Target, a pyridoxamine 5'-phosphate oxidase from Actinoallomurus (possibly one domain of it): MSSTADGGGGLGRRQCLTLLATVPIGRIVHTDRALPAVTPVTFVLDGDVVTVHAEPTLGAAIGGSIVAFQADDVDPRTMTGWSVTVIGRALFTGGPIPRPCSGPPGRPPALRIPVQHTSGMRLGPR

Starting antibody Fv, heavy and light variable domains: VH: QVQLVQSGAEVKKPGASVKVSCKGSGYTFSDYVVHWVRQAPGQRLEWIGEIIAALDIKKYNQKFKGRVTLTVDISASTAYMELSSLRSEDTAVYYCARMDAVGIRKDSTIWGQGTLVTVSS VL: DVVMTQSPLSLPVTPGEPASISCRSSQSFLSGGRPIVVNWYLQKPGQSPQLLIYGNSYRASGVPDRFSGSGSGTDFTLKISRVEAEDVGVYYCMQTGNRQKTFGQGTKVEIK

Structure prediction before any mutation:
Amino acid sequence: MSSTADGGGGLGRRQCLTLLATVPIGRIVHTDRALPAVTPVTFVLDGDVVTVHAEPTLGAAIGGSIVAFQADDVDPRTMTGWSVTVIGRALFTGGPIPRPCSGPPGRPPALRIPVQHTSGMRLGPR
Amino acid sequence: QVQLVQSGAEVKKPGASVKVSCKGSGYTFSDYVVHWVRQAPGQRLEWIGEIIAALDIKKYNQKFKGRVTLTVDISASTAYMELSSLRSEDTAVYYCARMDAVGIRKDSTIWGQGTLVTVSS
Amino acid sequence: DVVMTQSPLSLPVTPGEPASISCRSSQSFLSGGRPIVVNWYLQKPGQSPQLLIYGNSYRASGVPDRFSGSGSGTDFTLKISRVEAEDVGVYYCMQTGNRQKTFGQGTKVEIK
Repeated sequence: MSSTADGGGGLGRRQCLTLLATVPIGRIVHTDRALPAVTPVTFVLDGDVVTVHAEPTLGAAIGGSIVAFQADDVDPRTMTGWSVTVIGRALFTGGPIPRPCSGPPGRPPALRIPVQHTSGMRLGPR
Repeated sequence: QVQLVQSGAEVKKPGASVKVSCKGSGYTFSDYVVHWVRQAPGQRLEWIGEIIAALDIKKYNQKFKGRVTLTVDISASTAYMELSSLRSEDTAVYYCARMDAVGIRKDSTIWGQGTLVTVSS
Repeated sequence: DVVMTQSPLSLPVTPGEPASISCRSSQSFLSGGRPIVVNWYLQKPGQSPQLLIYGNSYRASGVPDRFSGSGSGTDFTLKISRVEAEDVGVYYCMQTGNRQKTFGQGTKVEIK
């Protein structure tokens, strides 16, 4: 069953993707020279692929690696919300990506994280 | 084929409530956030709130919290916005929409046709 | 609360000429330290709003490439490289915060 392979947390894959689509910012959790690293990023969800316009140094650090991508939204007034983590092999590619209207000439490098596993949970009181 | 179809125009007196419906078709309704936005005559667009159907997660513009209630009927693929204690300044066209574009596939946004709610004595 | 301020509020244009609309936020960040992210909408006369630009600078599907968005921090801009007659209507910026979404006042673009 795909939901059991995605780990705990109570939210299914489609629910996790729906939630990811509601926020513009997440974090890549990865390894940088054997140390854990968390890199905040803006992202685009293209179907079930997280796409990040990455600086070359980030792409070099994590291309080909299994990484986590996490986003959340917590209402501080109620202490309720959600957290979604997805796992995938990061691919550093020059392939088709959503392109910003303005930016450097040419196509910027993209880091793509196909959503291979999801783990999502509601936060706070039910 | 993807559509959001809203209920018809309403005329209400101050102090009453109105409930506007928004039926989605051509897509899996429970997979998307439904937003509500209004526009008073000659005024800017104003975000009212949103509901994530499958999760019953709701967010309200603080201006309307306490007077607005968002609900969904997943089996009918229909979202509802109820606004209570109506005032004349609540006269507006009310829209439902799928309008989250950041982090979403680029052809996923759609707006309903709007529902005119008129509040007059 | 974040206030989005558009300039100008009225923009008469000549077809074939460029146009530029500014949107400025009252804050550099949302609660929780999140940056301001802006969408742009066009509401043509008698129609529902339609998305032009999302995520500050990404063109929505079906939107002509004469439309572009840019900006970060507190300052955001929509540009039309060559205005056409069908571009008339009211343009809105909207900040897309998780807690609240806020529209600017609108910029009415019309042919002079």

The site combined a target helix running from R14 to T22, the nonpolar pair P24 and I25, a strand surface around V44 and H53, and an acidic patch of D72, D73 and D75. Antibody residues are marked heavy or light, and unmarked residues are the target's. Numbering is sequential along each chain.

In the starting design, heavy D31 and heavy L55 met the helix, light P35 and light V37 covered the nonpolar pair, and light Y58 rested on V44. Heavy K59, light R34 and light R99 formed salt bridges with the acidic patch.

All structures and binding changes described here were predicted by computation, not observed in experiments. Each candidate was built from and compared with the best design so far, called the reference.

## Candidate 1

Heavy V33Y/D56Y with light Y58R was predicted to be very harmful to binding. In the reference, light Y58 lay against V44, heavy V33 grazed T22, and heavy D56 had no stable partner. The candidate could not be placed reliably on the target. Exchanging an aromatic ring for a charge beside a valine may have hurt, but so may either new tyrosine.

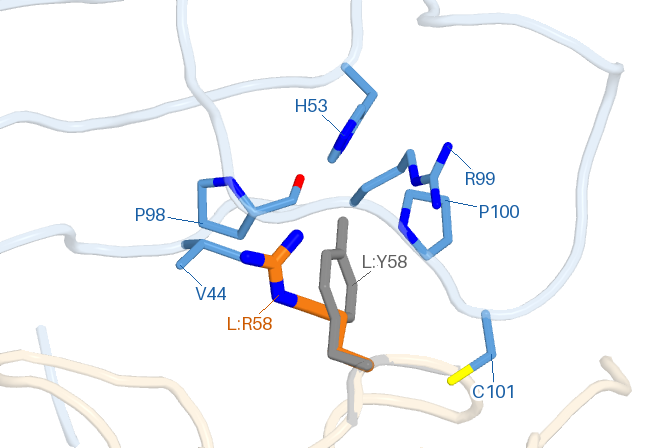
Light Y58R is overlaid on the reference pose near target V44 and H53, with the old side chain gray, the new one orange and target residues blue. The close-ups each come from a single predicted structure, whose polar contacts are dashed; the text goes by what most predictions agree on, which may be fewer bonds.

## Candidate 2

Under heavy L55G with light R59K/R99K, predicted affinity fell steeply. Heavy L55 had nestled against Q15, L19 and R122, and light R99 had bridged D73 and D75, while light R59 made no lasting contact. No dependable pose emerged. Glycine removed a nonpolar side chain and lysine offered fewer hydrogen-bond donors than arginine, but these possible costs could not be separated.

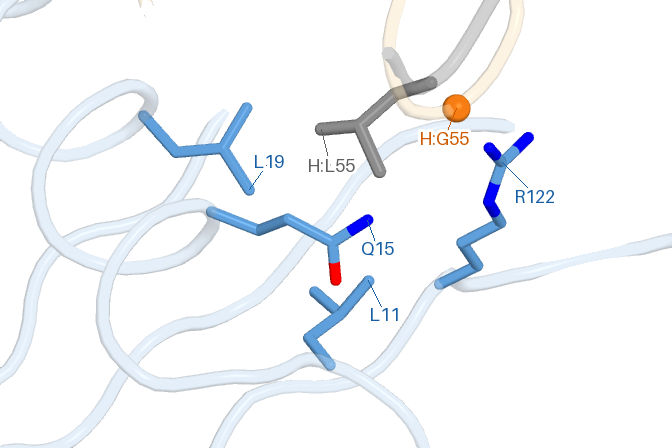
Heavy L55G is overlaid on the reference pose beside target L11, Q15, L19 and R122.

## Candidate 3

Put simply, light Y54R made the modelled antibody stick more tightly, and it became the reference. The tyrosine at this framework position had no consistent contact, whereas arginine lay against V44, a contact its long aliphatic stem can support.

The pose also shifted. New hydrogen bonds joined light S57 to H53, light Y58 to the H53 backbone and light N98 to D73, although light R34 lost its salt bridge with D72. The gain may have owed as much to this reseating as to the arginine's own contact.

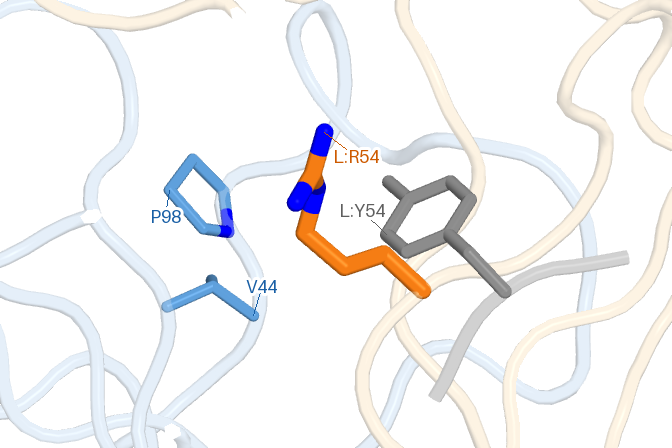
Light Y54R is shown with target V44 and P98.

## Candidate 4

With heavy L55F, the computed complex seemed about as tightly bound, and the reference stayed. Phenylalanine in this CDR-H2 position touched Q15, L19 and R122 as leucine had, though the backbone hydrogen bond to R122 was absent. The surface apparently had room for a ring without rewarding it in this setting.

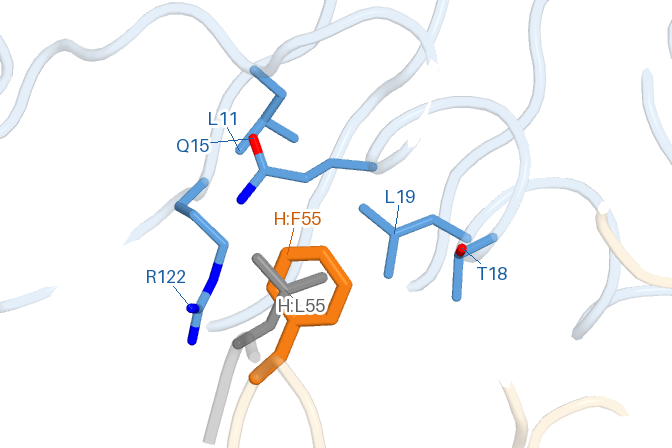
Heavy L55F is shown among target L11, Q15, T18, L19 and R122.

## Candidate 5

For predicted binding, heavy D31Q/I52E/D100N was highly detrimental. Heavy D31 had formed a salt bridge with R14, heavy I52 had skimmed T18, L19 and T22, and heavy D100 had touched A21. The new arrangement was too uncertain to read. Neutralizing the partner of R14 and putting a carboxylate near L19 were both plausible penalties, though neither was tested alone.

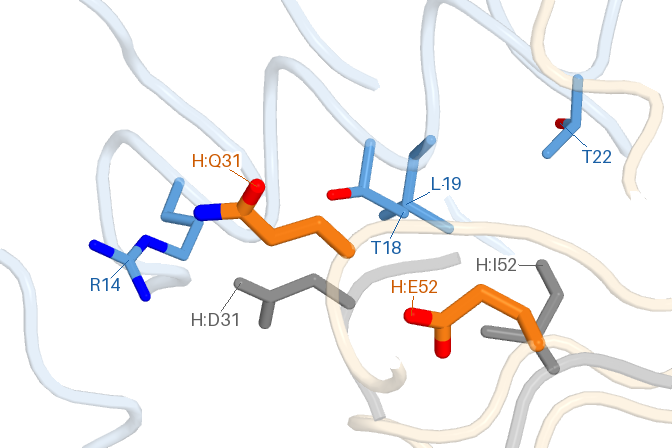
Heavy D31Q/I52E is shown with target R14, T18, L19 and T22.

## Candidate 6

Under heavy I52L, computed affinity moved upward, and the change was carried forward with light Y54R. Isoleucine had only brushed the helix, while leucine settled against T18. The two are the same size but branch at different carbons, which suggested a better fit of shape. Elsewhere, heavy I104 gained contact with D46 and light R34 recovered its bridge to D72, while heavy D31 lost a backbone hydrogen bond to T18.

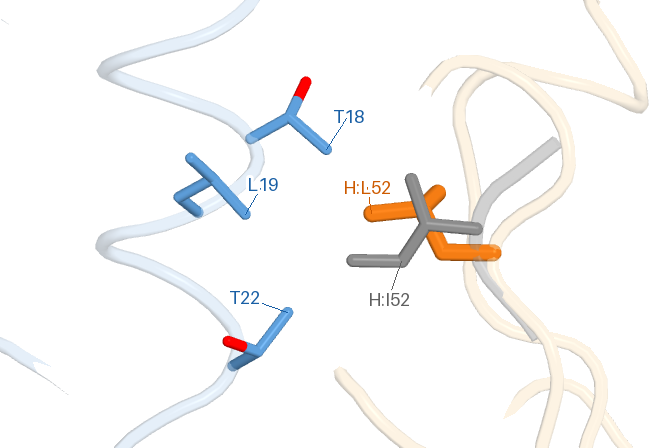
Heavy I52L is shown beside target T18, L19 and T22.

## Candidate 7

The reversion light R54Y made the antibody stick far less tightly in the prediction. Arginine had been touching V44 and hydrogen bonding to the A21 backbone, and with tyrosine no trustworthy pose was found. A rigid ring probably could not serve both contacts. This candidate differed from the start only by heavy I52L, so the benefit of that leucine appeared to depend on light R54.

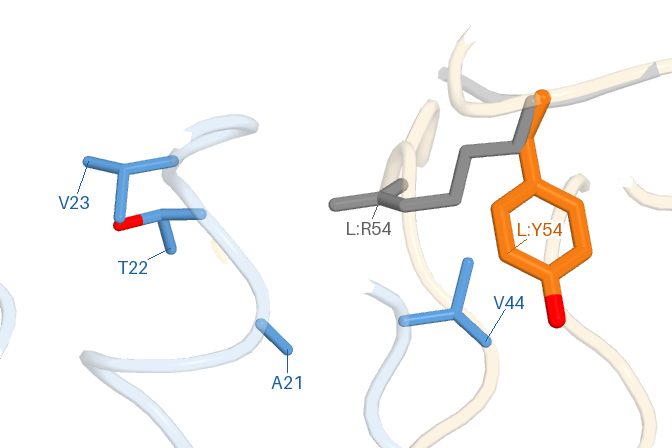
Light R54Y is overlaid on the reference pose near target A21, T22, V23 and V44.

## Candidate 8

With light V37F/S57N/Y58S, the modelled complex seemed much more loosely bound. Light Y58 had spread across T42, F43, V44, V52 and H53, hydrogen bonding to T42 and the H53 backbone. Light S57 had also bonded to H53, and light V37 had covered P24 and I25. The candidate's placement was unresolved. Serine could hardly replace so broad a tyrosine footprint, although the other changes may have shared the blame.

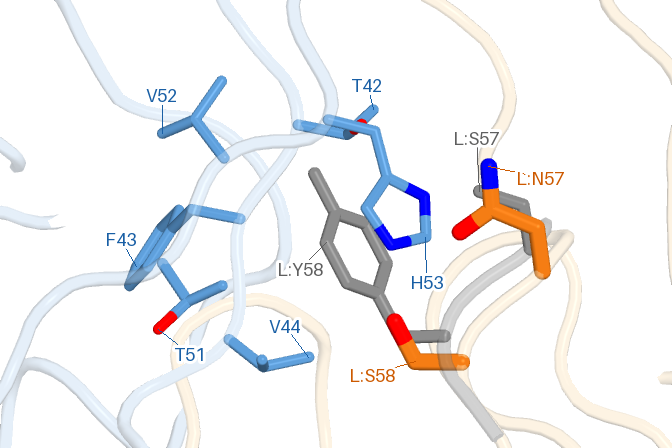
Light S57N/Y58S is overlaid on the reference pose against target T42 to V44 and T51 to H53.

## Candidate 9

Heavy R105N did severe harm to predicted binding. This CDR-H3 arginine had lain against D46 and formed a salt bridge with it, but the shorter, neutral asparagine found no steady partner. The pose moved, taking heavy I104 off V44 and D46 and breaking the bridge from light R34 to D72. Added helix contacts from heavy D31 and heavy L52 did not compensate, suggesting that the charge pair had helped anchor the loop.

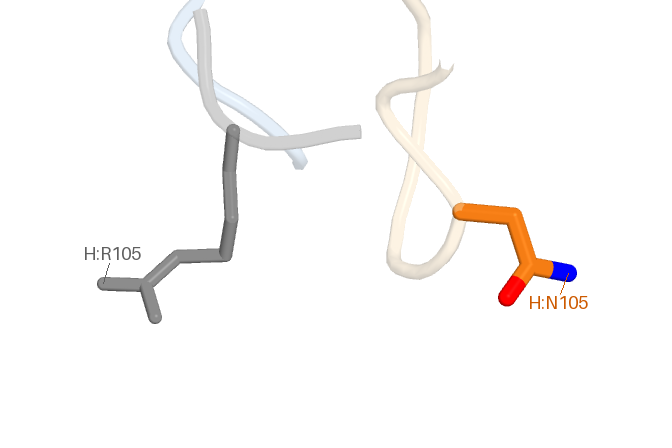
Heavy R105N is shown with the reference antibody overlaid on the new pose and no target residue near enough to draw.

## Candidate 10

Under heavy D56E, expected affinity declined. Aspartate had made marginal contact with R122, and glutamate, despite its greater length, kept none. Heavy I104 moved from V44 and D46 to L17 and G47, heavy Q62 gained a hydrogen bond to R77, and light N98 lost its bond to D73. These mixed exchanges did not clearly explain the decline.

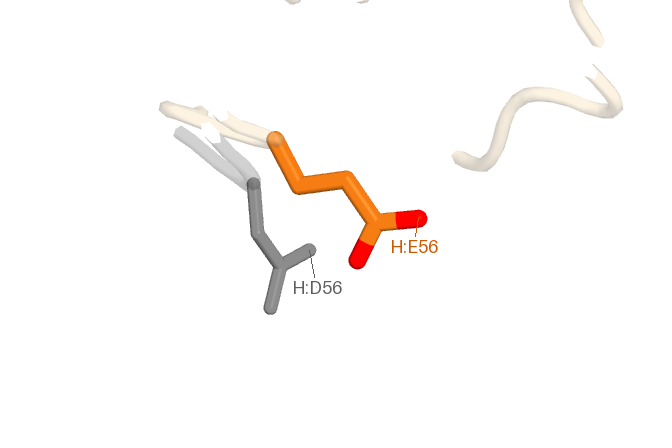
Heavy D56E is shown with no target residue within drawing distance.

## Candidate 11

In short, heavy K59H left the modelled antibody holding on much more weakly. Lysine had formed a salt bridge with D73, which histidine scarcely reached. Histidine is shorter and mostly uncharged at neutral pH, so it was probably a poor partner for the acidic patch. Light R99 picked up a bridge to D75, but light R34 lost its own to D72.

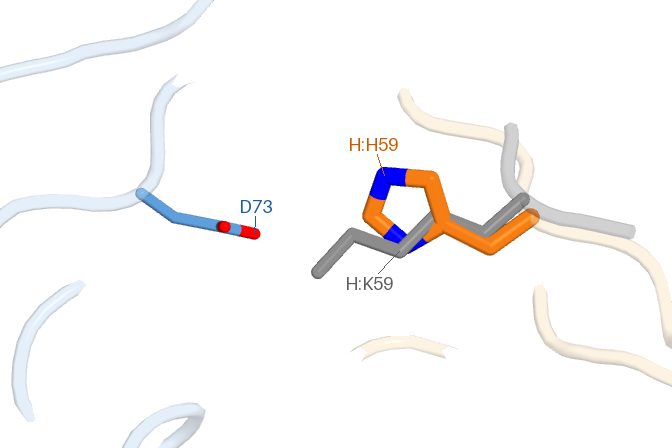
Heavy K59H is shown next to target D73.

## Candidate 12

With heavy D100Y, the predicted complex seemed roughly as tight as before, and the change was not kept. Aspartate had only grazed A21 and T22. Tyrosine pressed against both and hydrogen bonded to the T22 backbone, while heavy I104 lost contact with D46. A local gain may have been offset elsewhere in the same loop.

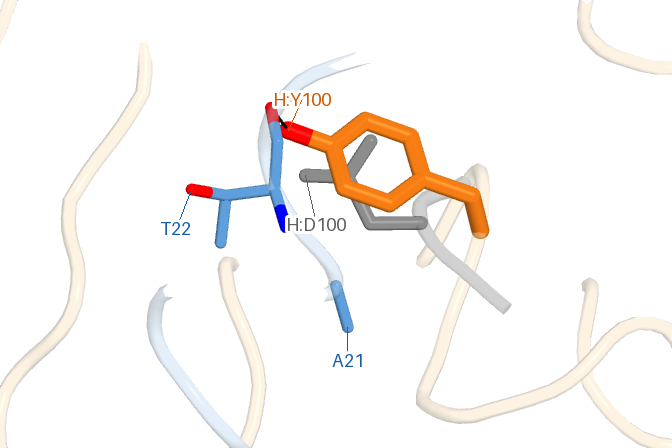
Heavy D100Y is shown with target A21 and T22.

## Candidate 13

Heavy K59M/I104L with light R99N was strongly unfavorable for computed binding. Heavy K59 and light R99 both gave up salt bridges to D73. Their replacements still made contact: methionine lay along D73, V74 and D75, and asparagine hydrogen bonded to D73 and the V74 backbone. Heavy L104 kept D46 but not V44.

The pose shifted as well, with heavy L52 and heavy L55 losing helix contacts while heavy D31 and heavy V33 gained some. Neutral contacts may have been poor substitutes for charge pairing, though no single change was isolated.

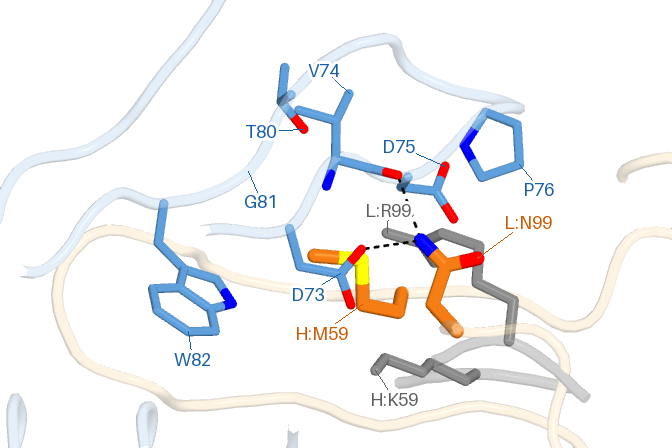
Light R99N and heavy K59M are shown around target D73 to P76 and W82.

## Candidate 14

Under light V37W, modelled affinity dropped sharply. Valine in this CDR-L1 position had touched both P24 and I25, whereas tryptophan reached only P24. The antibody shifted, separating light R34 from D72 and heavy I104 from D46. The large ring probably did not fit where the compact valine had.

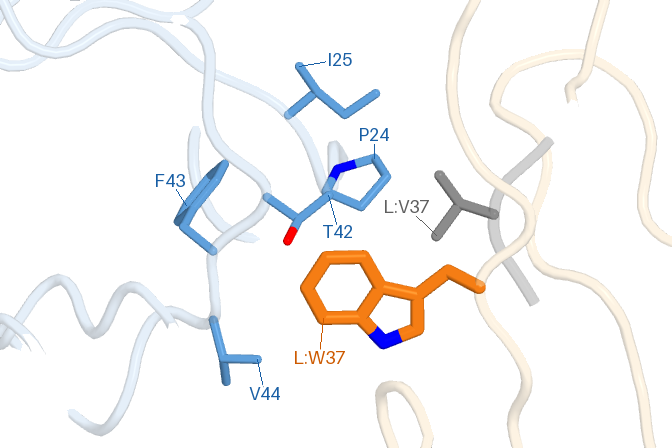
Light V37W is shown near target P24, I25 and T42 to V44.

## Candidate 15

Light V37L was predicted to make the antibody stick far less tightly. Leucine also kept P24 and lost I25. Light R54 came off V44, and light S57 left H53 for P100 and C101. Since both a modest and a large increase in size were costly, this position seemed to need valine's small, branched shape as well as its nonpolar character.

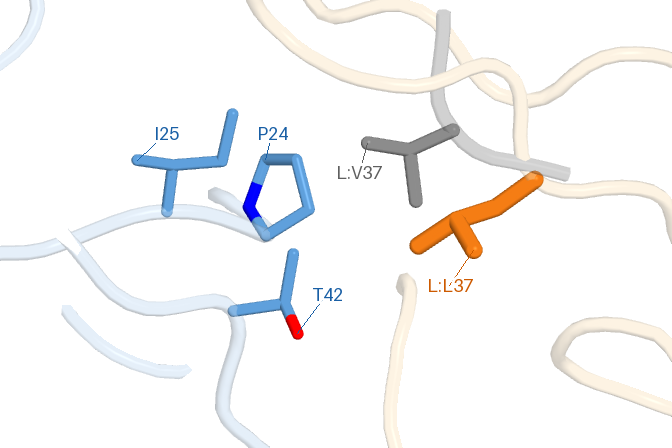
Light V37L is shown beside target P24, I25 and T42.

## Candidate 16

With light R99K, the computed complex seemed far looser. The CDR-L3 arginine had bridged to D73 and rested against D75. Lysine retained only a faint contact with D75, and neighboring light N98 lost its hydrogen bond to D73. The charge was unchanged, so arginine's reach and flat, multi-donor guanidinium group probably mattered. The same change may have contributed to the result of candidate 2.

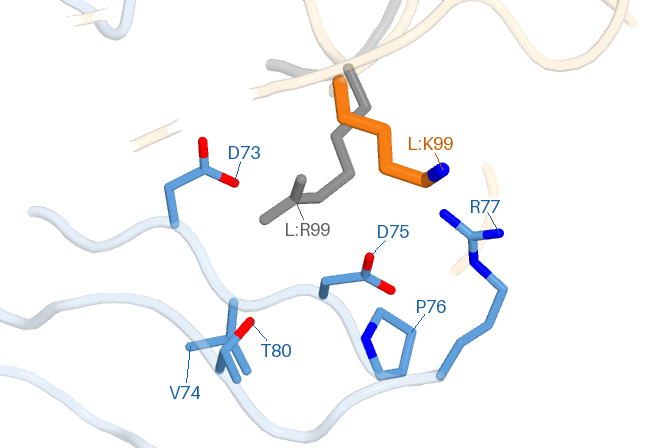
Light R99K is shown with target D73 to R77 and T80.

## Candidate 17

Heavy S30T/L55F with light T96V was beneficial for predicted binding, and all three changes entered the reference. Heavy F55 kept leucine's contacts with Q15 and L19 and its backbone hydrogen bond to R122, and also leaned on T18 and R122. Heavy position 30 still had no stable contact, and light position 96 still only brushed P24. Light R99 gained a bridge to D75, while heavy I104 lost V44 and light N98 lost its V23 contact and its bond to D73.

The wider phenylalanine footprint was a tempting explanation, but heavy L55F alone had made little difference on an earlier reference. The gain could only be assigned to the combination.

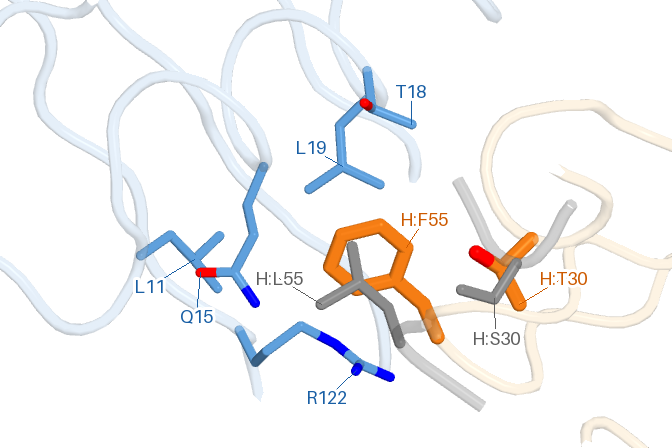
Heavy S30T/L55F is shown with target L11, Q15, T18, L19 and R122.

## The resulting design

Candidate 17 was the best overall and was predicted to bind far better than the start, with a confidently modelled interface. It carried heavy S30T/I52L/L55F and light Y54R/T96V.

Final sequences: VH: QVQLVQSGAEVKKPGASVKVSCKGSGYTFTDYVVHWVRQAPGQRLEWIGEILAAFDIKKYNQKFKGRVTLTVDISASTAYMELSSLRSEDTAVYYCARMDAVGIRKDSTIWGQGTLVTVSS VL: DVVMTQSPLSLPVTPGEPASISCRSSQSFLSGGRPIVVNWYLQKPGQSPQLLIRGNSYRASGVPDRFSGSGSGTDFTLKISRVEAEDVGVYYCMQVGNRQKTFGQGTKVEIK

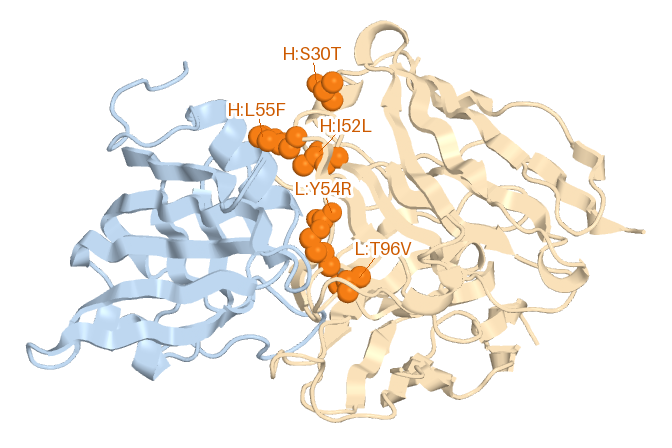
The whole final complex is shown with the target pale blue, the antibody pale orange and side chains that differ from the start as orange spheres.

## What the target wanted

At the acidic patch, the predictions favored long, positively charged side chains: lysine at heavy 59 for D73 and specifically arginine at light 99 for D73 and D75. Light R34 paired with D72 but was never varied. Arginine at heavy 105 was also worth keeping, although its bridge to D46 was not among the final design's main contacts.

On the strand surface, they favored arginine at light 54 against V44. Serine at light 57 and tyrosine at light 58 supplied hydrogen bonds and broad aromatic contact, though neither was tested alone. Against P24 and I25, the preferred residue was a compact valine at light 37.

Along the helix, the favored arrangement had leucine at heavy 52, supported by light R54, and leucine or phenylalanine at heavy 55. Aspartate at heavy 31 provided the partner for R14.

The predictions argued against enlarging light 37, returning light 54 to tyrosine, lengthening heavy D56, and shortening or neutralizing the basic residues that met target aspartates. Conservative swaps were not reliably safe, and the favored side chains matched this surface in shape and reach as well as in charge.